Nanobody mutations against a Thiothrix DUF11 domain-containing protein

Target, the DUF11 domain-containing protein from Thiothrix (possibly a single domain of it): MLKTSYACLGLCFISYQALAQPQVELNLTQLLDPDCQGNLLVEATHIEPGQCIRYQVSVTNKGTSVAQTVVLKLPIPTHTVLQPGLASQSLTPVRGSQPNQQLQTQLDRLEAHESLSLHYTVQVM

Starting nanobody binder, numbered sequentially like the target: DVQLQASGGGSVQAGGSLRLSCVASQNISSFNNLGWYRQVPGSQRERVALIVKGKTYPAGSVEGRFTISRDNAKNSIYLQMNNLKPEDSAVYYCRARNFNSYWGQGTQVTVSS

Backbone model:
């Protein structure tokens, strides 16, 4: 973090620069969705094939200035299948990447301190 | 699909107070981000104060003078404005957001010296 101090002594000298910057933080947590219906979400340490994982995503601007044109790319783990009906509508799959598939969305603006929420669900194979 | 209705603007002398209200058509308890913004003609809309997950964030220019609050039972967001200055004159807009933003129609605040 750079700080800028301004001192104006008749000639207006600039001694330091401080940059107000966005600081976008992505936090992704997971819950077990045992029947892949989205109705019984629990914390779990292990997941069996055929069960689903619900990812809950928070996107927070911890900085002091607005973040513009924020692109979010969220992974779909190997050996899982995306459940489109259990995903935030703003998320779209990104094709062409191997072996890792992704979901993507774009935010036009994320104000300082704002925290947005998204989710998606995958089935373990 | 939420509708926001802003009110409480008006004319006041410098040093005065106003309280803005914003009533939502649906429960505001489901929104992570609630806020008030203002716009002066010829300028971009600027943040005045936010509530994010129970914490409040006033803009530096209004810190100590303006207080944002909410009442979930009344589906309402408020802005208490004290010690008003001529530079606070603007159209004030409320906003609710989880991903998409929903805006109120605006209410005019005019502060005369």
């Amino acid at each position: 973090m750079l700080k800028t101090s301004y001192a104006c002594l008749g000639l207006c000298f600039i001694s330091y620069q401080a940059l107000a910057q966005p600081q976008v933080e992505l936090n992704l947590t997971q819950l077990l969705d045992p029947d892949c219906q989205g109705n019984l979400l629990v914390e779990a340490t292990h997941i069996e094939p055929g069960q689903c994982i619900r990812y809950q995503v928070s996107v927070t601007n911890k900085g002091t200035s607005v973040a513009q044109t924020v692109v979010l790319k969220l992974p779909i783990p190997t050996h899982t299948v995306l459940q489109p009906g259990l995903a935030s509508q703003s998320l779209t799959p990104v094709r062409g990447s191997q072996p890792n598939q992704q979901l993507q969305t774009q935010l036009d603006r994320l104000e300082a301190h704002e925290s947005l929420s998204l989710h998606y669900t995958v089935q373990v194979m | 699909d939420v509708q926001l209705q802003a009110s409480g603007g008006g004319s006041v002398q410098a040093g005065g107070s106003l309280r803005l209200s914003c009533v939502a058509s649906q429960n505001i308890s489901s929104f992570n981000n609630l806020g008030w913004y203002r716009q002066v003609p010829g300028s971009q809309r600027e943040r005045v104060a936010l509530i994010v997950k129970g914490k409040t964030y006033p803009a530096g220019s209004v810190e100590g003078r303006f207080t944002i609050s909410r009442d979930n039972a009344k589906n309402s967001i408020y802005l208490q404005m004290n010690n008003l200055k001529p530079e606070d004159s603007a159209v004030y807009y409320c906003r609710a957001r989880n991903f998409n933003s929903y805006w109120g129609q605006g209410t005019q605040v005019t502060v005369s010296s």

All structures and outcomes here were computed, and none was measured by experiment.

Design 1. Applied to the starting nanobody, the first reference, V52Y with R97K strongly disfavored predicted binding. No reliable pose emerged. In the reference, V52 in CDR2 had rested against target H113 and E114. R97 in CDR3 had formed a salt bridge with target E114, hydrogen-bonded to the R109 backbone and lain against L116. Lysine keeps the charge but lacks arginine's branched hydrogen-bonding head, and tyrosine is much bulkier than valine, so either could have been responsible.

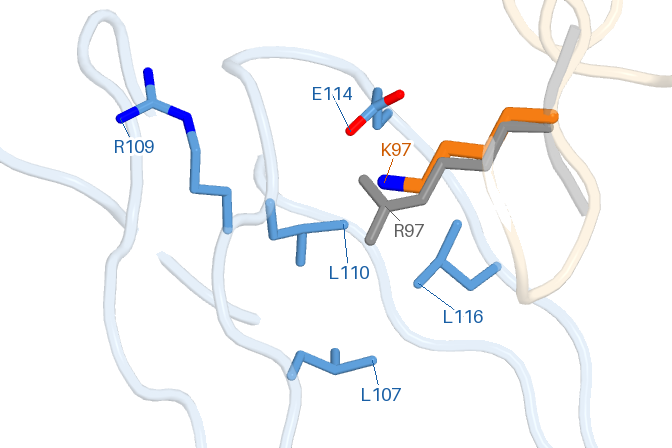
R97K laid onto the earlier pose near target R109, E114 and L116, with the old side chain gray, the new one orange and target residues blue. These views use one predicted model apiece and draw its polar contacts as dashes; a bond that most other predictions lack is treated as absent in the text.

Design 2. For N33K with V52I, the prediction was that binding fell sharply, and the binder could not be placed with confidence. N33 in CDR1 had touched target E114 and hydrogen-bonded to the S115 backbone. Lysine might seem a natural partner for a glutamate, but both mutations enlarged side chains already touching the target and may have crowded it.

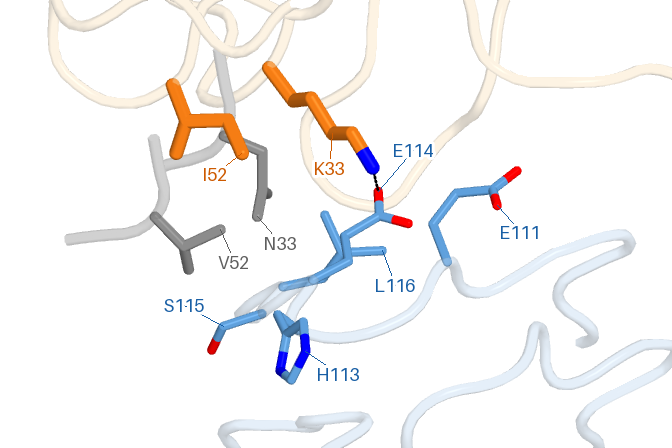
N33K and V52I near target H113, E114 and S115.

Design 3. In predicted binding, N33Q with Y57W was a step backward from the reference. Q33 kept the asparagine's contacts, and W57 in CDR2 met target H113 as the tyrosine had. However, binder V52 lost target H113 and E114, while binder N32 traded its hydrogen bond with target S117 for bonds to S115 and the L116 backbone. The larger side chains may have displaced their neighbors.

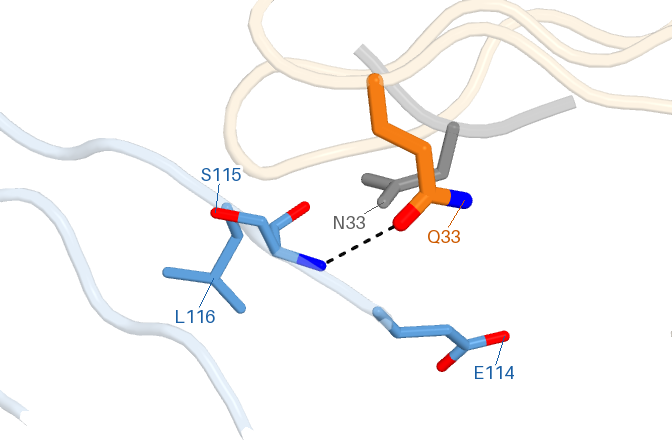
N33Q beside target E114, S115 and L116.

Design 4. V52Y with R95G pushed predicted binding far downward, leaving no trustworthy pose. R95 in CDR3 had, like R97, formed a salt bridge with target E114, which glycine cannot do. Tyrosine again put a large ring where valine had met target H113 and E114, so the blame could not be divided.

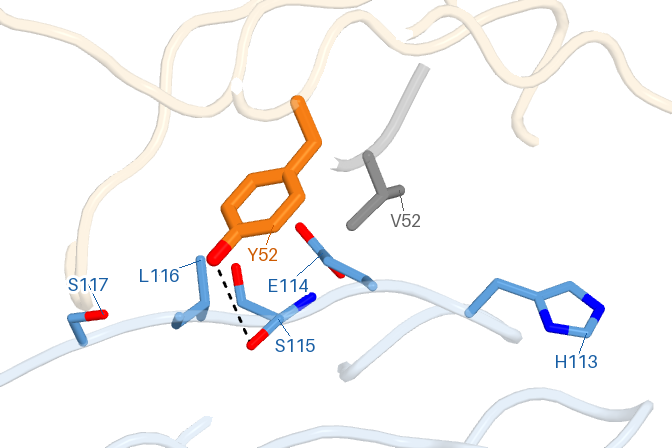
V52Y near target H113, E114 and S115.

Design 5. Applied to the reference, N32D with Y57N favored predicted binding. In CDR1, N32 had hydrogen-bonded to target S117; D32 bonded to that residue's backbone and lay against L116. N57 only grazed target H113, which framework R47 now touched. Binder V52 moved to target S115, K53 gained a hydrogen bond to target S58, and F99 lost target L116. A carboxylate accepts hydrogen bonds well, which may suit an exposed strand backbone, though neither mutation was tested alone. This design became the reference.

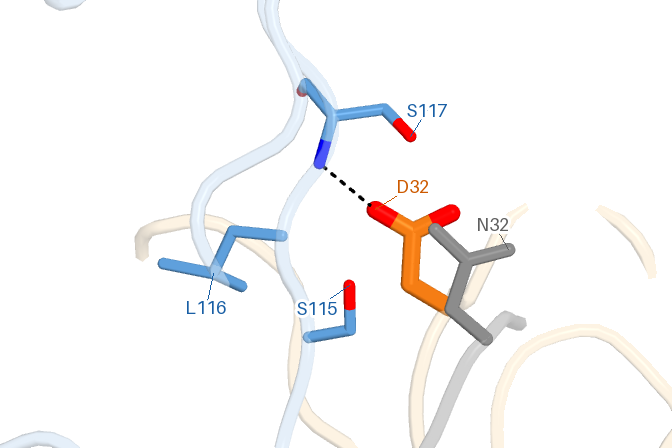
N32D beside target S115, L116 and S117.

Design 6. For D32K with F99P, the predicted direction of binding was down. K32 made no lasting contact, giving up the aspartate's hold on target L116 and S117. In CDR3, P99 kept the phenylalanine's contacts with target S90 and L107 and added L116 and L118, but the pose shifted and binder K53 lost its bond to target S58. Charge reversal or a stiffer loop could have caused the decline.

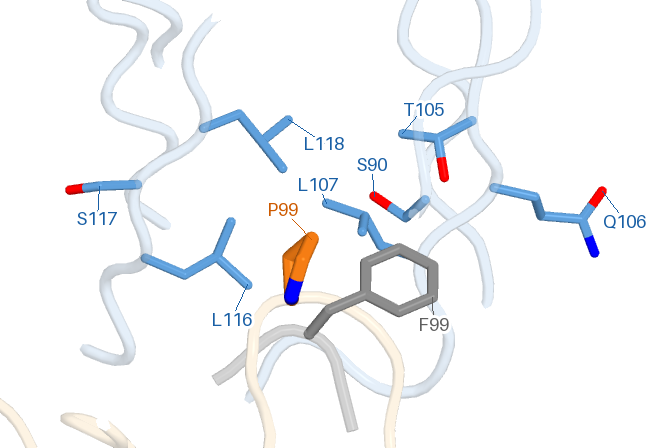
F99P among target S90, L107, L116 and L118.

Design 7. In predicted binding, N33Y with R97Y was a long step backward, and no dependable pose was found. Tyrosine at 97 could not replace arginine's salt bridge to target E114. At 33, a bulky ring was probably ill suited to asparagine's close approach to the target S115 backbone.

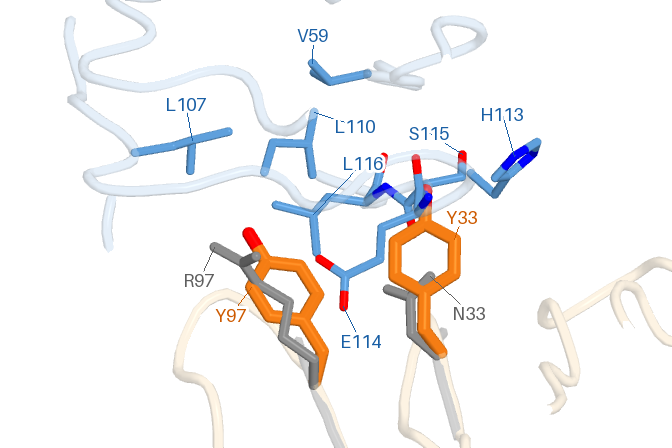
R97Y and N33Y laid onto the earlier pose near target E114, S115 and L116.

Design 8. D32N with V52T drove predicted binding steeply downward. N32 merely brushed target S115 and S117, losing the aspartate's backbone bond, and binder K53 lost a hydrogen bond to target S117. T52 kept valine's contact with target S115, added E114 and bonded to the H113 backbone. That new bond evidently did not make up for the other changes.

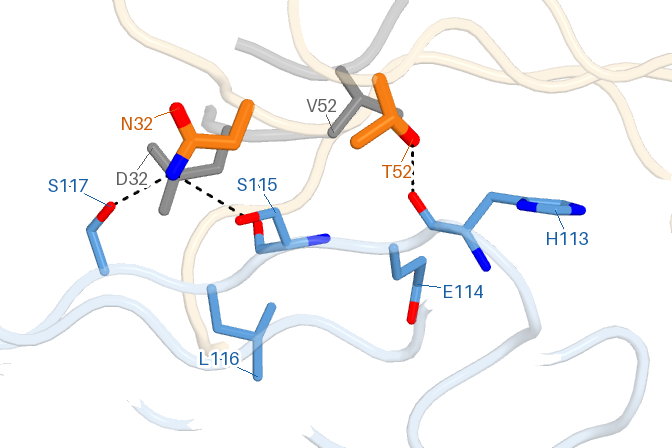
V52T and D32N along target H113 to S117.

Design 9. Applied to the reference, D32N with F99W disfavored predicted binding. N32 again scarcely reached the target, and binder K53 no longer rested against target S115. W99 spread beyond target S90 and L107 onto T105, L116 and L118. With D32N common to both, the milder loss than in design 8 suggested that F99W was better tolerated than V52T.

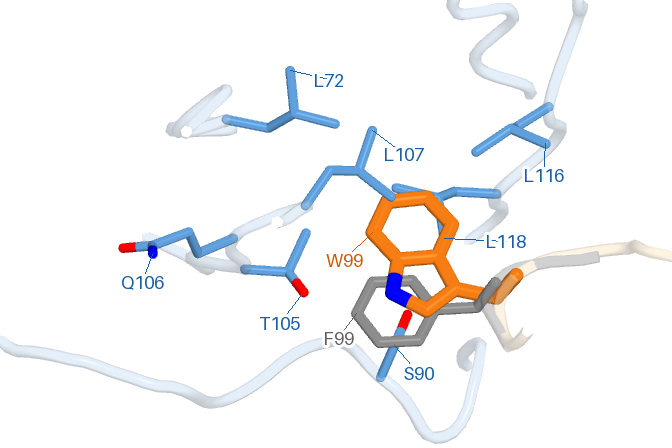
F99W among target S90, T105, L107, L116 and L118.

Design 10. For D32Y with R95K, predicted binding was sharply down. Y32 lay along target S115, L116 and S117 without the aspartate's backbone bond, while K95 preserved the salt bridge to target E114. Binder K53 lost its hydrogen bonds to target S115 and S117, so the ring may have disturbed this polar network.

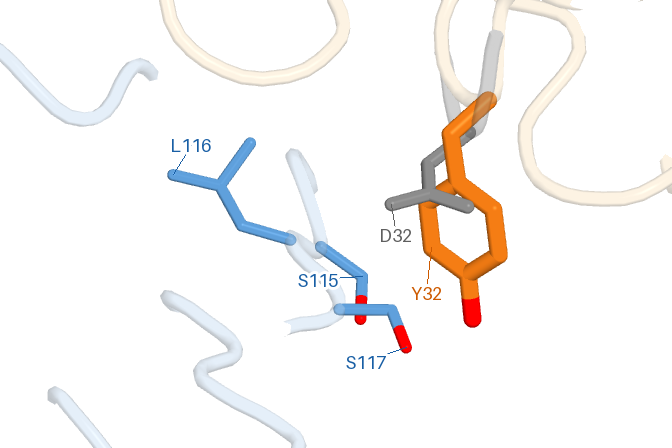
D32Y beside target S115, L116 and S117.

Design 11. In predicted binding, V52A with R95V fell far behind the reference and gave no convincing pose. Alanine shortened the side chain that had rested on target S115, and valine at 95 removed a charge paired with target E114. Either loss could have loosened the interface.

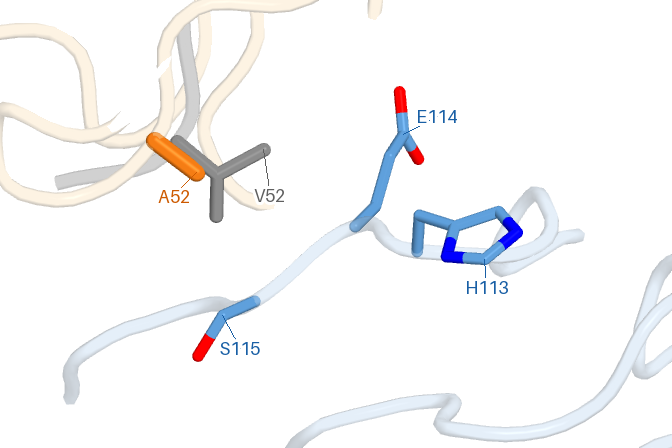
V52A laid onto the earlier pose near target H113, E114 and S115.

Design 12. D32Y with N57S pushed predicted binding far downward, and the complex could not be modelled confidently. N57 had hardly touched target H113, whereas D32 had engaged target L116 and the S117 backbone. Losing the aspartate therefore seemed the likelier cause, though it was not isolated.

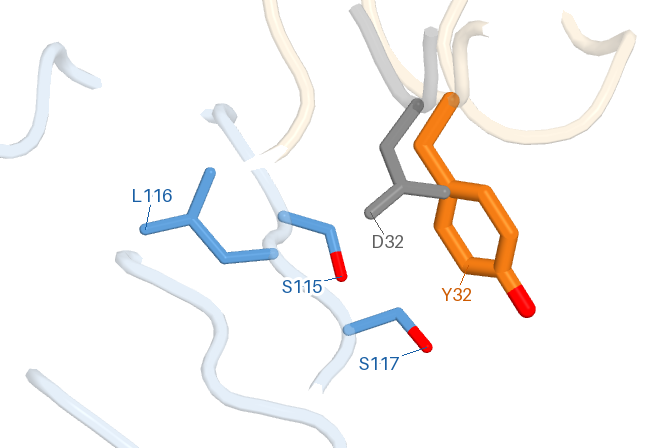
D32Y near target S115, L116 and S117.

Design 13. Applied to the reference, N33D with F99L strongly disfavored predicted binding, with no reliable pose. Aspartate placed a negative charge where N33 had touched target E114, inviting repulsion, and removed a hydrogen-bond donor near the S115 backbone. Leucine stayed hydrophobic but offered less surface than F99 had presented to target S90 and L107.

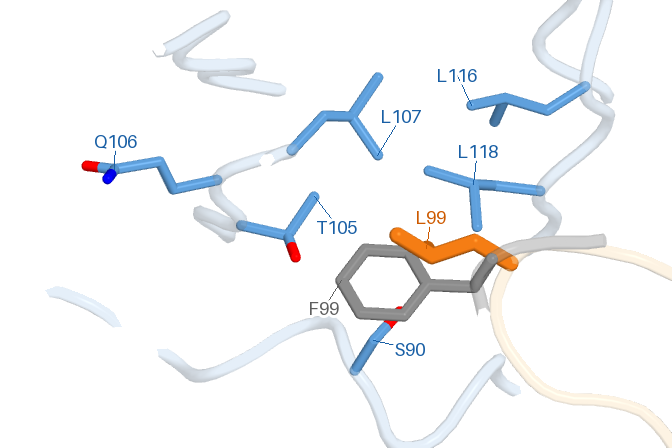
F99L near target S90, T105 and L107.

Design 14. For L50I with K53Y, both in CDR2, predicted binding dropped steeply. I50 settled against target H113, which leucine had only skimmed. K53 had hydrogen-bonded to target S58, S115 and S117; Y53 still lay against S115 but bonded only to the S117 backbone. A flexible lysine probably serves these clustered serine hydroxyls better than a rigid ring.

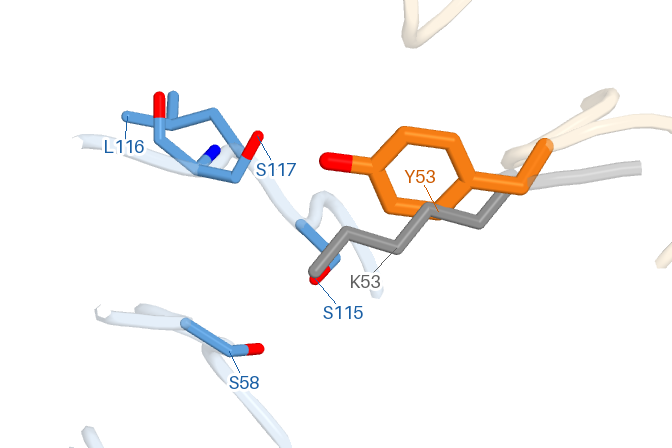
K53Y near target S58, S115 and S117.

Design 15. In predicted binding, R95L with R97K was a major step backward, and no credible pose remained. Both arginines had paired with target E114. Leucine removed one charge, and lysine may have been unable to reach both E114 and the target R109 backbone as R97 had.

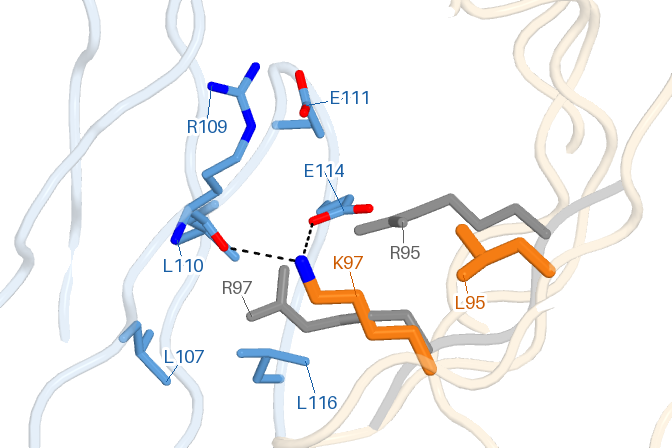
R97K and R95L near target R109, E111 and E114.

Design 16. V52L with K53M sent predicted binding far downward, leaving the pose unresolved. Methionine resembles lysine in length but lacks the amino group that had bonded to target S58, S115 and S117. Leucine also added bulk where valine had met target S115.

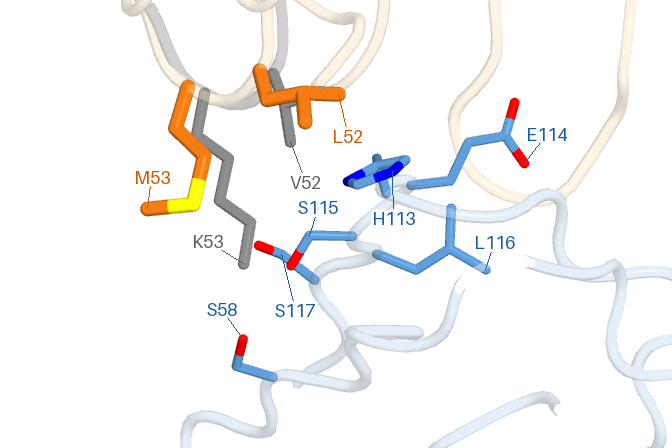
K53M and V52L laid onto the earlier pose near target S58, S115 and S117.

Design 17. Applied to the reference, N33L with N57T strongly disfavored predicted binding and yielded no dependable pose. Leucine is close to asparagine in size, but its side chain cannot hydrogen-bond to the target S115 backbone. That seemed a likelier cost than altering the faint contact between N57 and target H113.

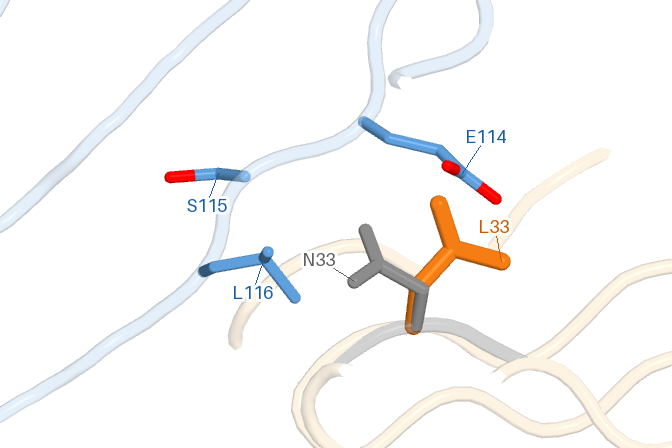
N33L laid onto the earlier pose near target E114, S115 and L116.

Design 18. For N57Y with P58Y, predicted binding was up. The restored Y57 lay against target H113, a plausible ring-to-ring fit that asparagine could not offer. Binder position 58, also in CDR2, made no steady contact before or after, so contacts did not explain any part it played. Binder D32 added a hydrogen bond to target S117 and framework Y37 gained one to target E111, while binder R47 left target H113 and K53 lost its bond to target S117. This design became the reference.

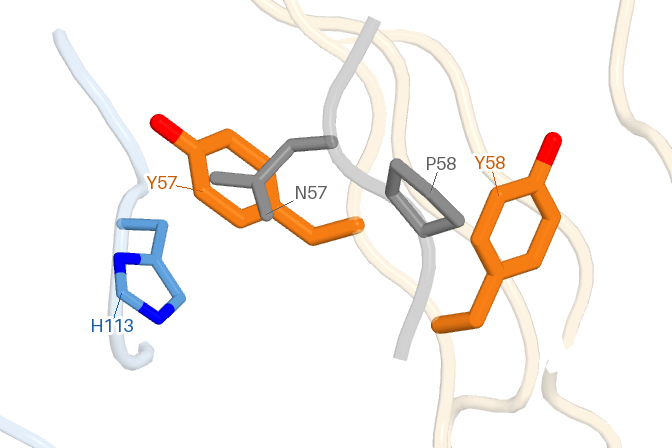
N57Y and P58Y with target H113.

Design 19. In predicted binding, L50Q with Y57D was a large step backward from the reference. Q50 exchanged leucine's contact with target H113 for hydrogen bonds to the H113 and S115 backbone, and D57 hardly reached H113. Binder D32 lost its hold on target L116 and S117, suggesting that the new bonds came at the expense of the fit farther along the strand.

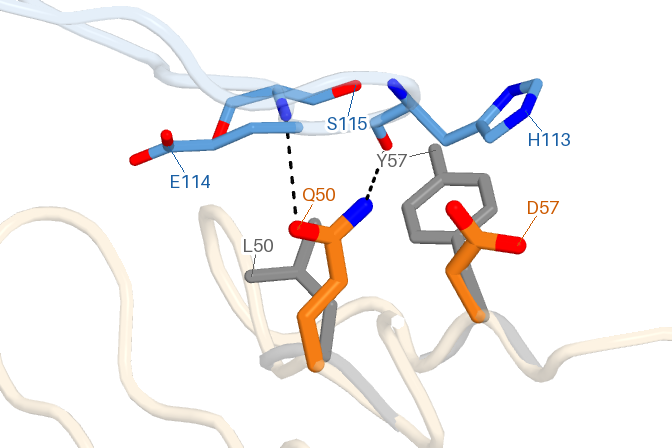
L50Q and Y57D near target H113, E114 and S115, with the old binder laid onto the new pose.

Design 18 was the best overall, with predicted binding far better than the start and a moderately confident interface. Because position 57 had returned to tyrosine, its net mutations were N32D and P58Y.

Final sequence: DVQLQASGGGSVQAGGSLRLSCVASQNISSFDNLGWYRQVPGSQRERVALIVKGKTYYAGSVEGRFTISRDNAKNSIYLQMNNLKPEDSAVYYCRARNFNSYWGQGTQVTVSS

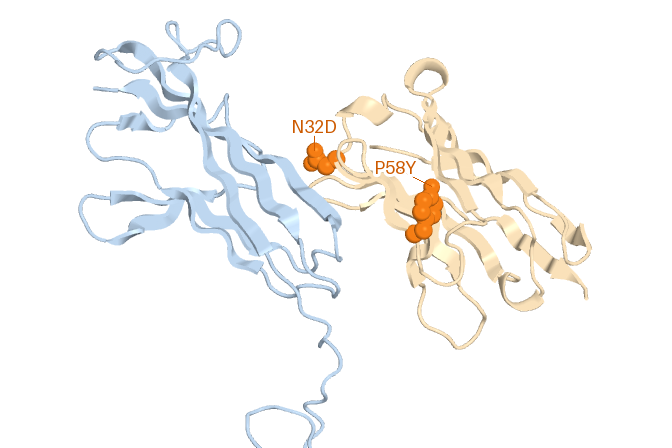
The final complex, with the target pale blue, the binder pale orange and side chains that differ from the start as orange spheres.

The predictions favored a binder that engaged target residues E111 to S117 with well-fitted polar side chains. Binder R95 formed salt bridges with target E111 and E114, and R97 with E114, while framework Y37 and R47 also held E111. Aspartate was favored at binder position 32, against target L116 and S117, asparagine at 33 for the target S115 backbone, and lysine at 53 for target S58 and S115. Around this polar core, the preferred binder side chains were a compact valine at 52 on target S115, leucine at 50 and tyrosine at 57 on target H113, and phenylalanine at 99 on target S90, T105 and L107.

The predictions argued against removing either arginine or K53, replacing D32, changing the size or polarity of N33 or V52, and putting an acid beside target E114. Extra contacts at a mutated position often accompanied a worse prediction when neighbors lost theirs. Since every design carried paired mutations, these preferences for individual residues remained inferences.